Designing a minibinder against a CZB domain protein

The surface this binder covered was a mostly helical face of a CZB domain-containing protein from Bacterioplanoides, where aromatic and aliphatic side chains lay among polar and charged ones. The structures and binding effects described here are plausible, but all were computed and none measured.

The target sequence: MIYVQNGYQAMEKGHDSDAWQAVALNHQQCRFGQWYDHGIGRQLFSHLPTYPRIDPVHQELHREMHEILDLVEAQDWRKNIRVHGKVQQGFHNLEQHSTELISLVDQLTDEKLRFETGSSDEETEIDLF

The 63-residue starting binder: PSEEEIYEEVLIALLMALMIASTEEQRKRIIRKIKKLMKKNPKLREKYEKIVKDLEKGEFKIW

The predicted pose of the binder on its target:
Amino acid sequence: MIYVQNGYQAMEKGHDSDAWQAVALNHQQCRFGQWYDHGIGRQLFSHLPTYPRIDPVHQELHREMHEILDLVEAQDWRKNIRVHGKVQQGFHNLEQHSTELISLVDQLTDEKLRFETGSSDEETEIDLF
Amino acid sequence: PSEEEIYEEVLIALLMALMIASTEEQRKRIIRKIKKLMKKNPKLREKYEKIVKDLEKGEFKIW
Repeated sequence: MIYVQNGYQAMEKGHDSDAWQAVALNHQQCRFGQWYDHGIGRQLFSHLPTYPRIDPVHQELHREMHEILDLVEAQDWRKNIRVHGKVQQGFHNLEQHSTELISLVDQLTDEKLRFETGSSDEETEIDLF
Repeated sequence: PSEEEIYEEVLIALLMALMIASTEEQRKRIIRKIKKLMKKNPKLREKYEKIVKDLEKGEFKIW
């Protein structure tokens, strides 16, 4: 289940749901964060230039999710148009940060391959676009 | 580290990115990269193909 989709389900199903429990984790507790901060991700990628750029975006993703959960828990978002609008803007921001985070991980993997195998990804078709 | 180990490290990083993808286009792009790595390394394909298939199928069926 994608992180952002878990957020939508948490909003719909409430704080007792599995989806809520999954997205209530902080950035160090989630599976991506465990890989990044403590696991193989840190050990094997932390020397690459893009690695330090990932952490702040990942933290912001979780902060924005928790803001949404706080809004949903504190108020009846279904009956309050202003709260509903704030939740929708929150998910829009989440999707933007998710996109940035994925782009950084993609860049990180290209760096790993280039720096450590001597391989360059010769993508003639991609260069055309 | 061996070349096989480096490819596995990259594959795992892409799996982590796949878990946080927000759009179907992003998912397809990430999956395409993972499949390219598995094509180059049969041991990685054997180890990860089921996981990748499950991720691809599960996200496809939700919407």

Each round made substitutions in the best binder so far, called the reference, and was compared with it.

The first change was K33L, and the predicted hold was neither tighter nor looser. In the binder's second helix, K33 had formed salt bridges with target D106 and D110. Leucine traded them for packing on target I126, which suggested the bridges were dispensable.

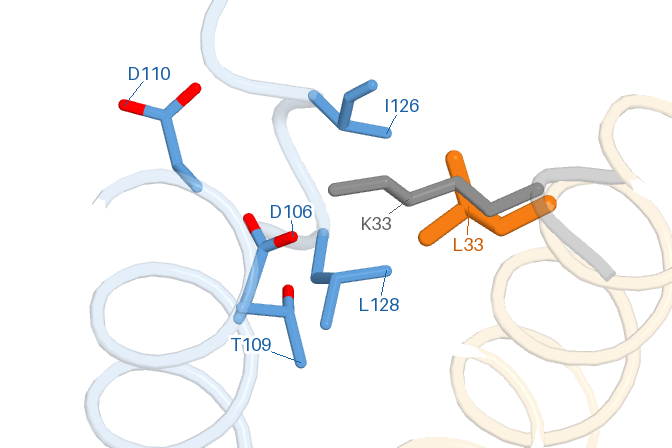
K33L near target D106, D110 and I126, with the old side chain gray, the new one orange and target residues blue. Each close-up shows one of several predicted models, with close polar atoms joined by dashes; the text counts only contacts that most of the models share.

Together, Y7M, V10S and I30L weakened predicted binding. In the first helix, V10 had nestled against target T109, K112 and L113, but the small, polar serine reached only L113. Binder position 7 moved from target L113 to T117, L30 added contact with target D106, and the whole binder shifted. Lost packing at position 10 was a plausible cause.

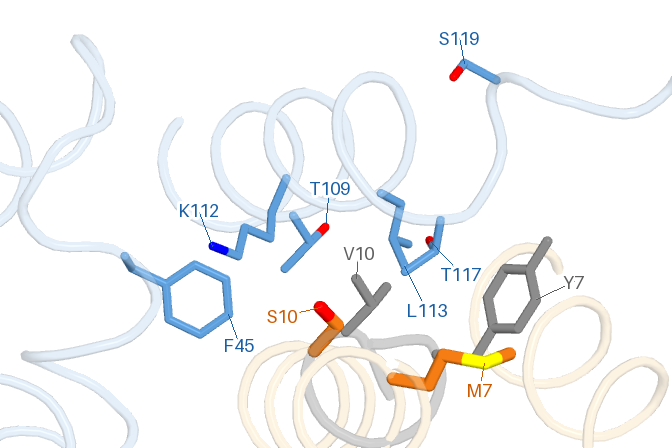
V10S and Y7M beside target T109, K112, L113 and T117.

When E9Y and M16F were present, the modelled hold loosened. Tyrosine gave up E9's salt bridge to target K112 and lay against target I40, L44 and F45. Phenylalanine kept M16's partners, target F32 and W35, but the binder moved and its I20 lost contact with F32. The two rings may have been too bulky together.

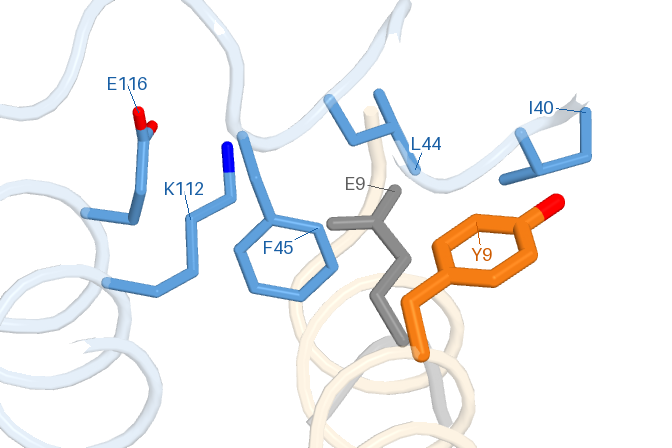
E9Y among target I40, L44, F45 and K112.

With M16I, I20Q and R27Y in place, the binder was predicted to match the reference. I16 still rested on target F32 and W35, and Y27 on target I2. Q20 exchanged target I102 for L61 while keeping the backbone hydrogen bond to target S98, so this greasy site seemed to tolerate a polar side chain.

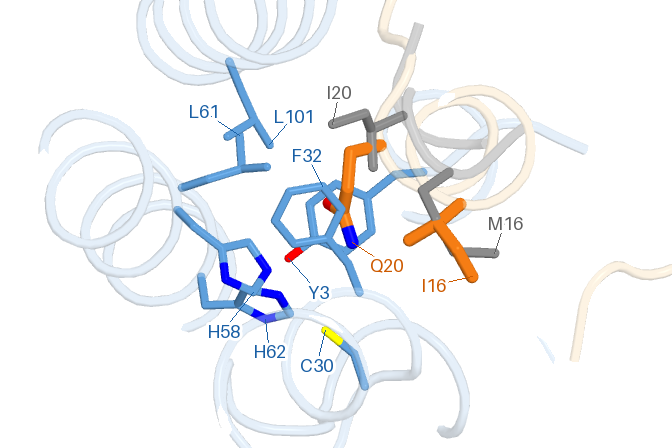
I20Q and M16I near target F32, L61 and L101.

Next came S22A and W63F, and the predicted hold tightened, making this the new reference. In the loop after the first helix, alanine stayed against target E95 and bonded to target S98 through its backbone, replacing the serine's hydrogen bond. Binder I20 also reached target L61. Neither residue at position 63 had a steady target contact, so a better seated loop was the likelier explanation, though untested alone.

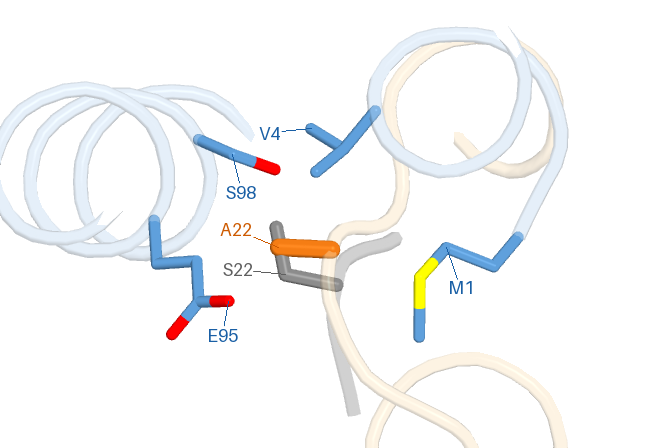
S22A beside target E95 and S98.

E9Y and M19Q left computed binding as it was. Y9 again swapped the bridge to target K112 for contact with target I40, while Q19 preserved methionine's packing on target R31 and backbone bond to target Y3. Tyrosine could thus be accommodated, casting some suspicion on M16F in the earlier pairing.

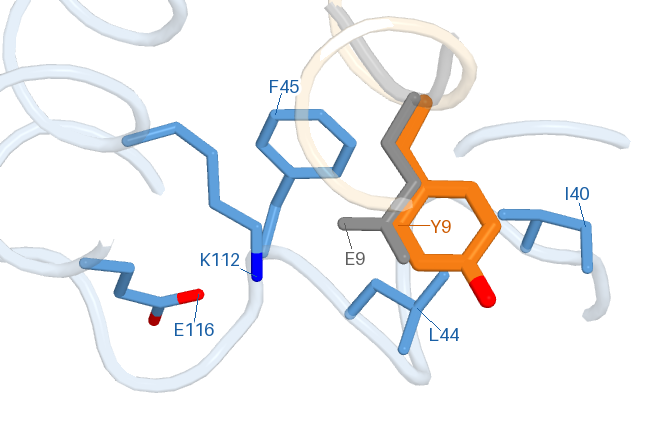
E9Y near target I40, L44, F45 and K112.

Given V10I, L14Y and E59K, the predicted grip held steady. Where L14 had met only target T109, tyrosine also packed on target V105 and hydrogen-bonded to D106 and T109. However, I10 lost target K112 and L113, and binder I6 lost packing too, so gains and losses may have cancelled. Position 59 stayed off the interface.

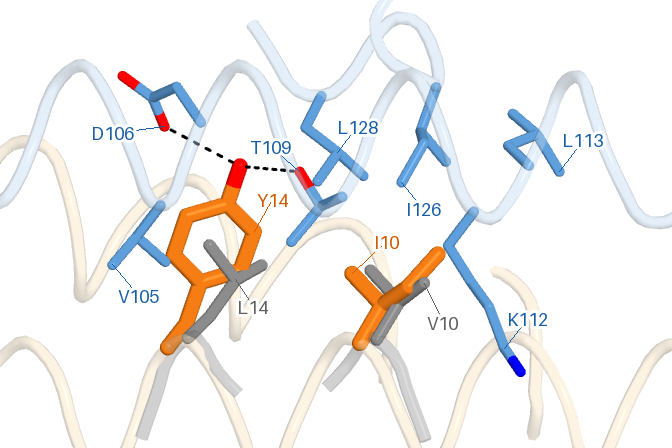
V10I and L14Y along target V105, D106, T109, K112 and L113.

Carrying A22K and I62D, the binder fell far below the reference in predicted binding. Lysine made a salt bridge with target E95, but the backbone bond to target S98 disappeared and the binder shifted, breaking its E9 bridge to target K112. The loop may have lacked room for lysine, although D62, which lost a faint contact with target I2, could also have disturbed the fold.

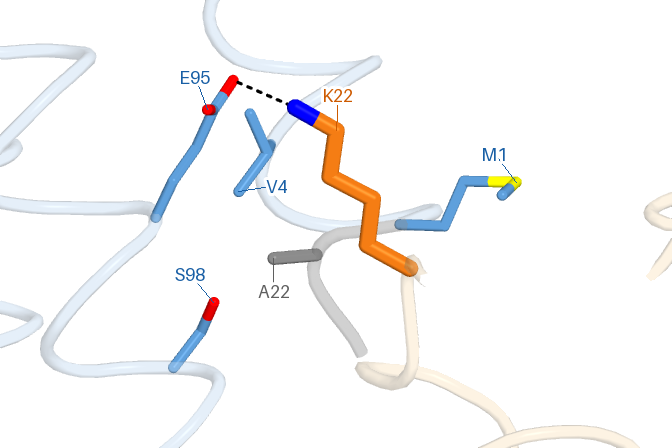
A22K beside target E95 and S98.

The next substitutions were L14N and Q26R, and the modelled hold was looser. L14 had packed on target T109, while Q26, in the second helix, had hydrogen-bonded to target T99 and leaned on I102. Both replacements only grazed their neighbors, so either loss could have been responsible.

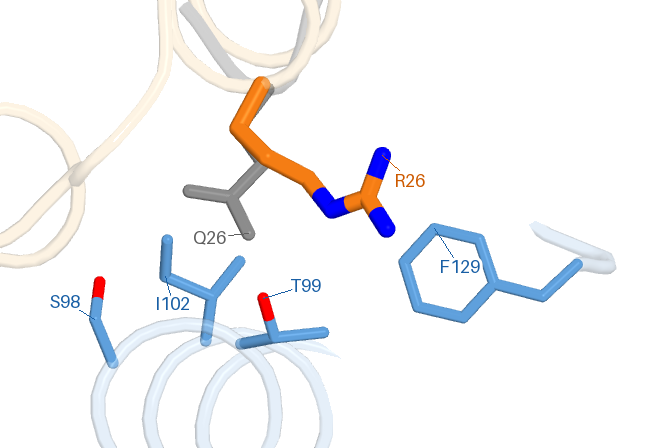
Q26R near target T99 and I102.

R29I, K33W and F63Q greatly weakened predicted binding. Tryptophan kept contact with target L128 but forfeited the bridges to D106 and D110. I29, like arginine, had no steady partner, Q63 picked up target R31, and binder L14 came off target T109. Since K33L had shed the same bridges harmlessly, the contacts did not explain so large a drop.

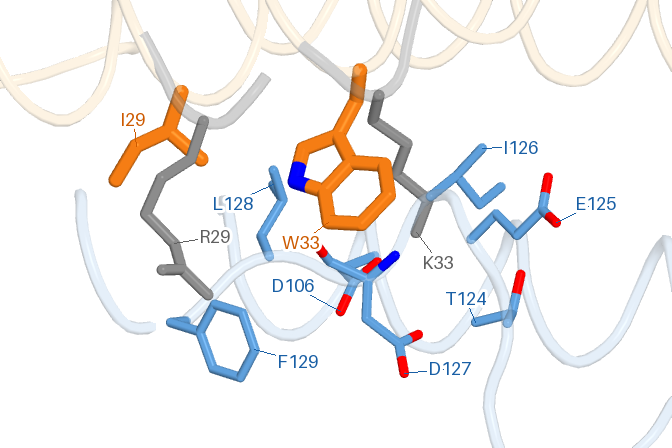
K33W and R29I near target D106 and L128.

With I20M, R29H and I30V present, the expected hold stayed level. Histidine gained a hydrogen bond to target D106, but the shorter V30 nearly lost target I102. M20 reached target Y3 while letting go of L61 and I102. Thinner packing may have offset the new bond.

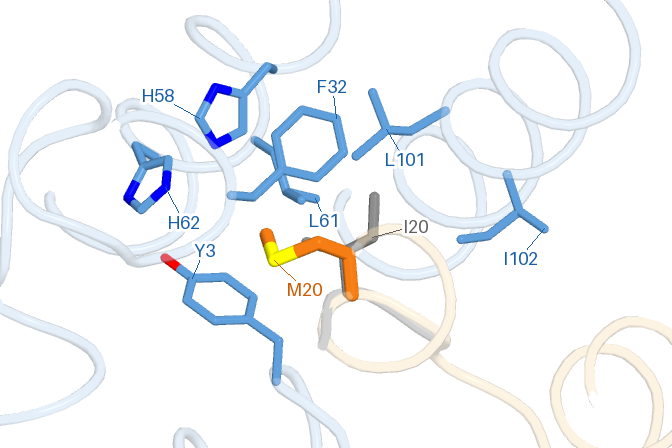
I20M among target Y3, F32, L61, L101 and I102.

With L14Y, I20L and K36S in place, the binder outperformed the reference in the prediction and replaced it. Y14 again hydrogen-bonded to target D106 and T109, this time with V10 intact. L20 exchanged target I102 for Y3 while retaining F32, L61 and L101, and position 36 had no steady contact before or after. Better fit at 14 and 20 apparently outweighed the loss of binder M19's backbone bond to target Y3, though the credit could not be divided.

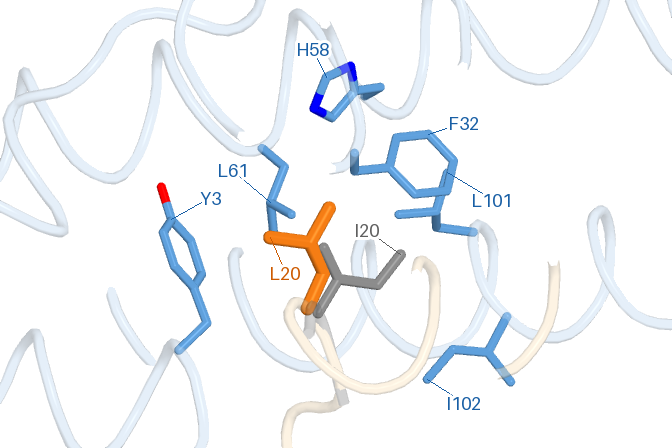
I20L among target Y3, F32, L61, L101 and I102.

Then came Y14F and K33R, with no clear change in the predicted hold. Phenylalanine kept the packing on target D106 and T109 without the hydrogen bonds. Arginine bridged to target D106, D110 and D121, where lysine had by now only brushed D106. Either these effects balanced or the ring mattered more than its hydroxyl.

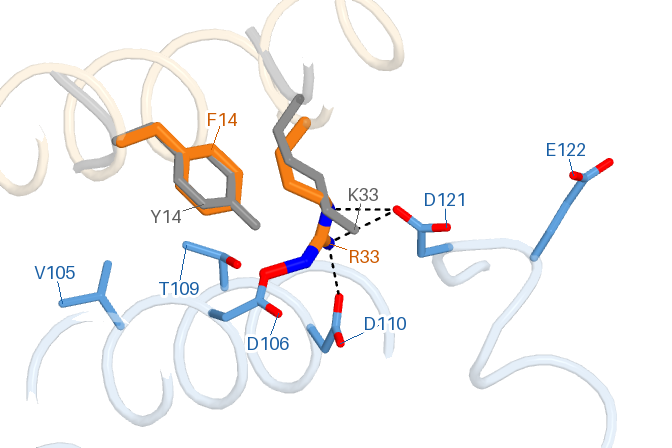
K33R and Y14F near target D106, T109, D110 and D121.

The effect of Y7R and A21L was weaker computed binding. R7 still met target L113, as tyrosine had. In the loop, A21 had lightly touched several target residues, whereas leucine bonded through its backbone to target Y3 and pressed on I102. Binder Q26 lost its own contact with I102, hinting at crowding.

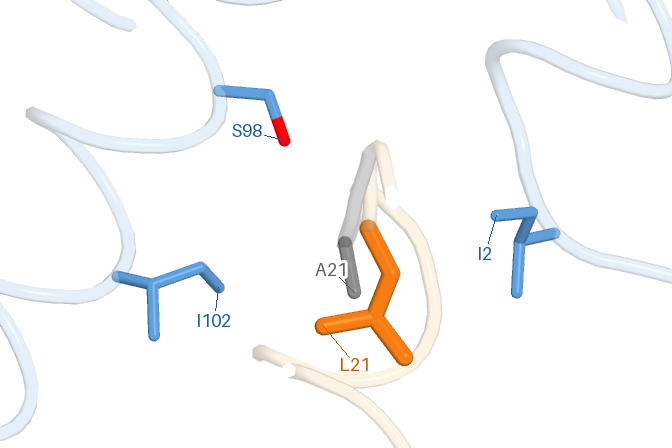
A21L near target I2, S98 and I102.

Once R29H alone was present, the predicted hold tightened, and this became the reference. Arginine had made no steady contact from the second helix, but histidine both packed on and hydrogen-bonded to target D106. Binder Y14 also gained target V105. The compact ring seemed to suit the aspartate, supporting the idea that companion substitutions had masked its benefit earlier.

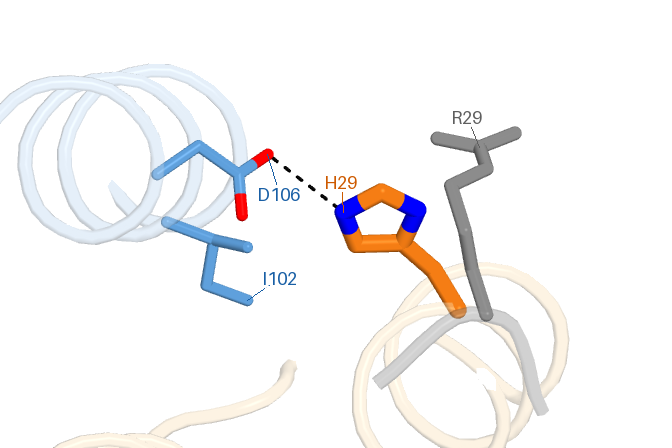
R29H beside target I102 and D106.

Bearing V10I, L15M and S36K, the binder was modelled as equal to the reference. I10 kept valine's partners, target T109, K112 and L113, and position 15 stayed clear of the target. K36 dropped a hydrogen bond that serine now made to target D121, suggesting that this bond counted for little.

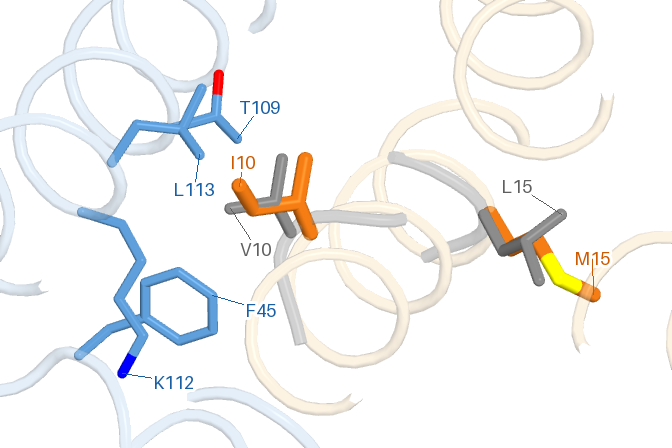
V10I and L15M near target F45, T109, K112 and L113.

The substitutions V10I and E46K left the predicted hold about the same. Isoleucine again reproduced valine's contacts, while binder I6 and E9 lost packing on target K112. Position 46, in the third helix, made no steady contact with either charge. The extra methyl group at position 10 appeared to offer nothing.

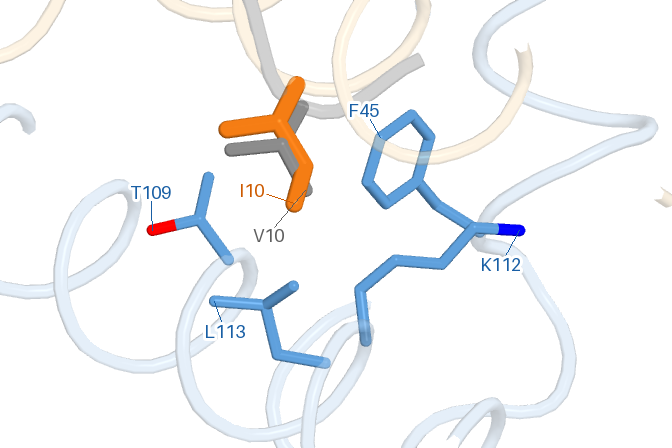
V10I near target T109, K112 and L113.

The best design overall carried L14Y, I20L, S22A, R29H, K36S and W63F. It was predicted to bind far better than the start, with a confidently modelled interface.

Its sequence: PSEEEIYEEVLIAYLMALMLAATEEQRKHIIRKIKSLMKKNPKLREKYEKIVKDLEKGEFKIF

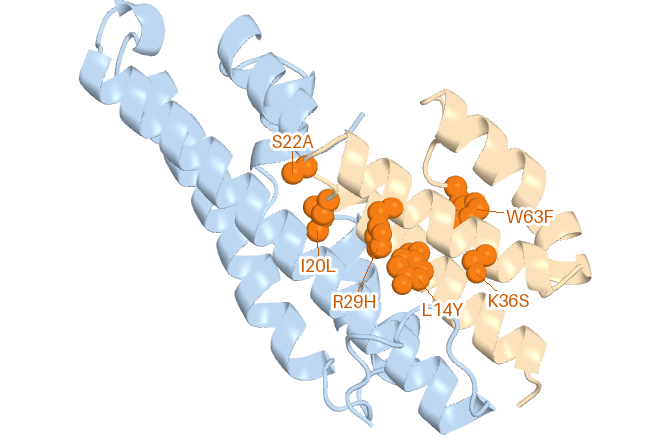
The final complex, with the target pale blue, the binder pale orange and side chains that differ from the start as orange spheres.

Against this target, the predictions favored a first helix with a largely nonpolar face. That meant valine or isoleucine at binder position 10 against target T109, K112 and L113, methionine or isoleucine at 16 on target F32 and W35, and leucine at 20 among target Y3, F32, L61 and L101. They also favored an aromatic ring at 14 and histidine at 29, both meeting target D106, along with small loop residues at 21 and 22 and glutamine at 26 near target S98 and T99.

Salt bridges from binder positions 9 and 33 appeared optional. The substitutions to avoid, though each was seen only in combination, included small polar residues at 10 or 14, large ones at 21 or 22, and arginine at 26. The designs with by far the weakest predicted binding also placed a polar residue at 62 or 63, so keeping that tail hydrophobic looked prudent.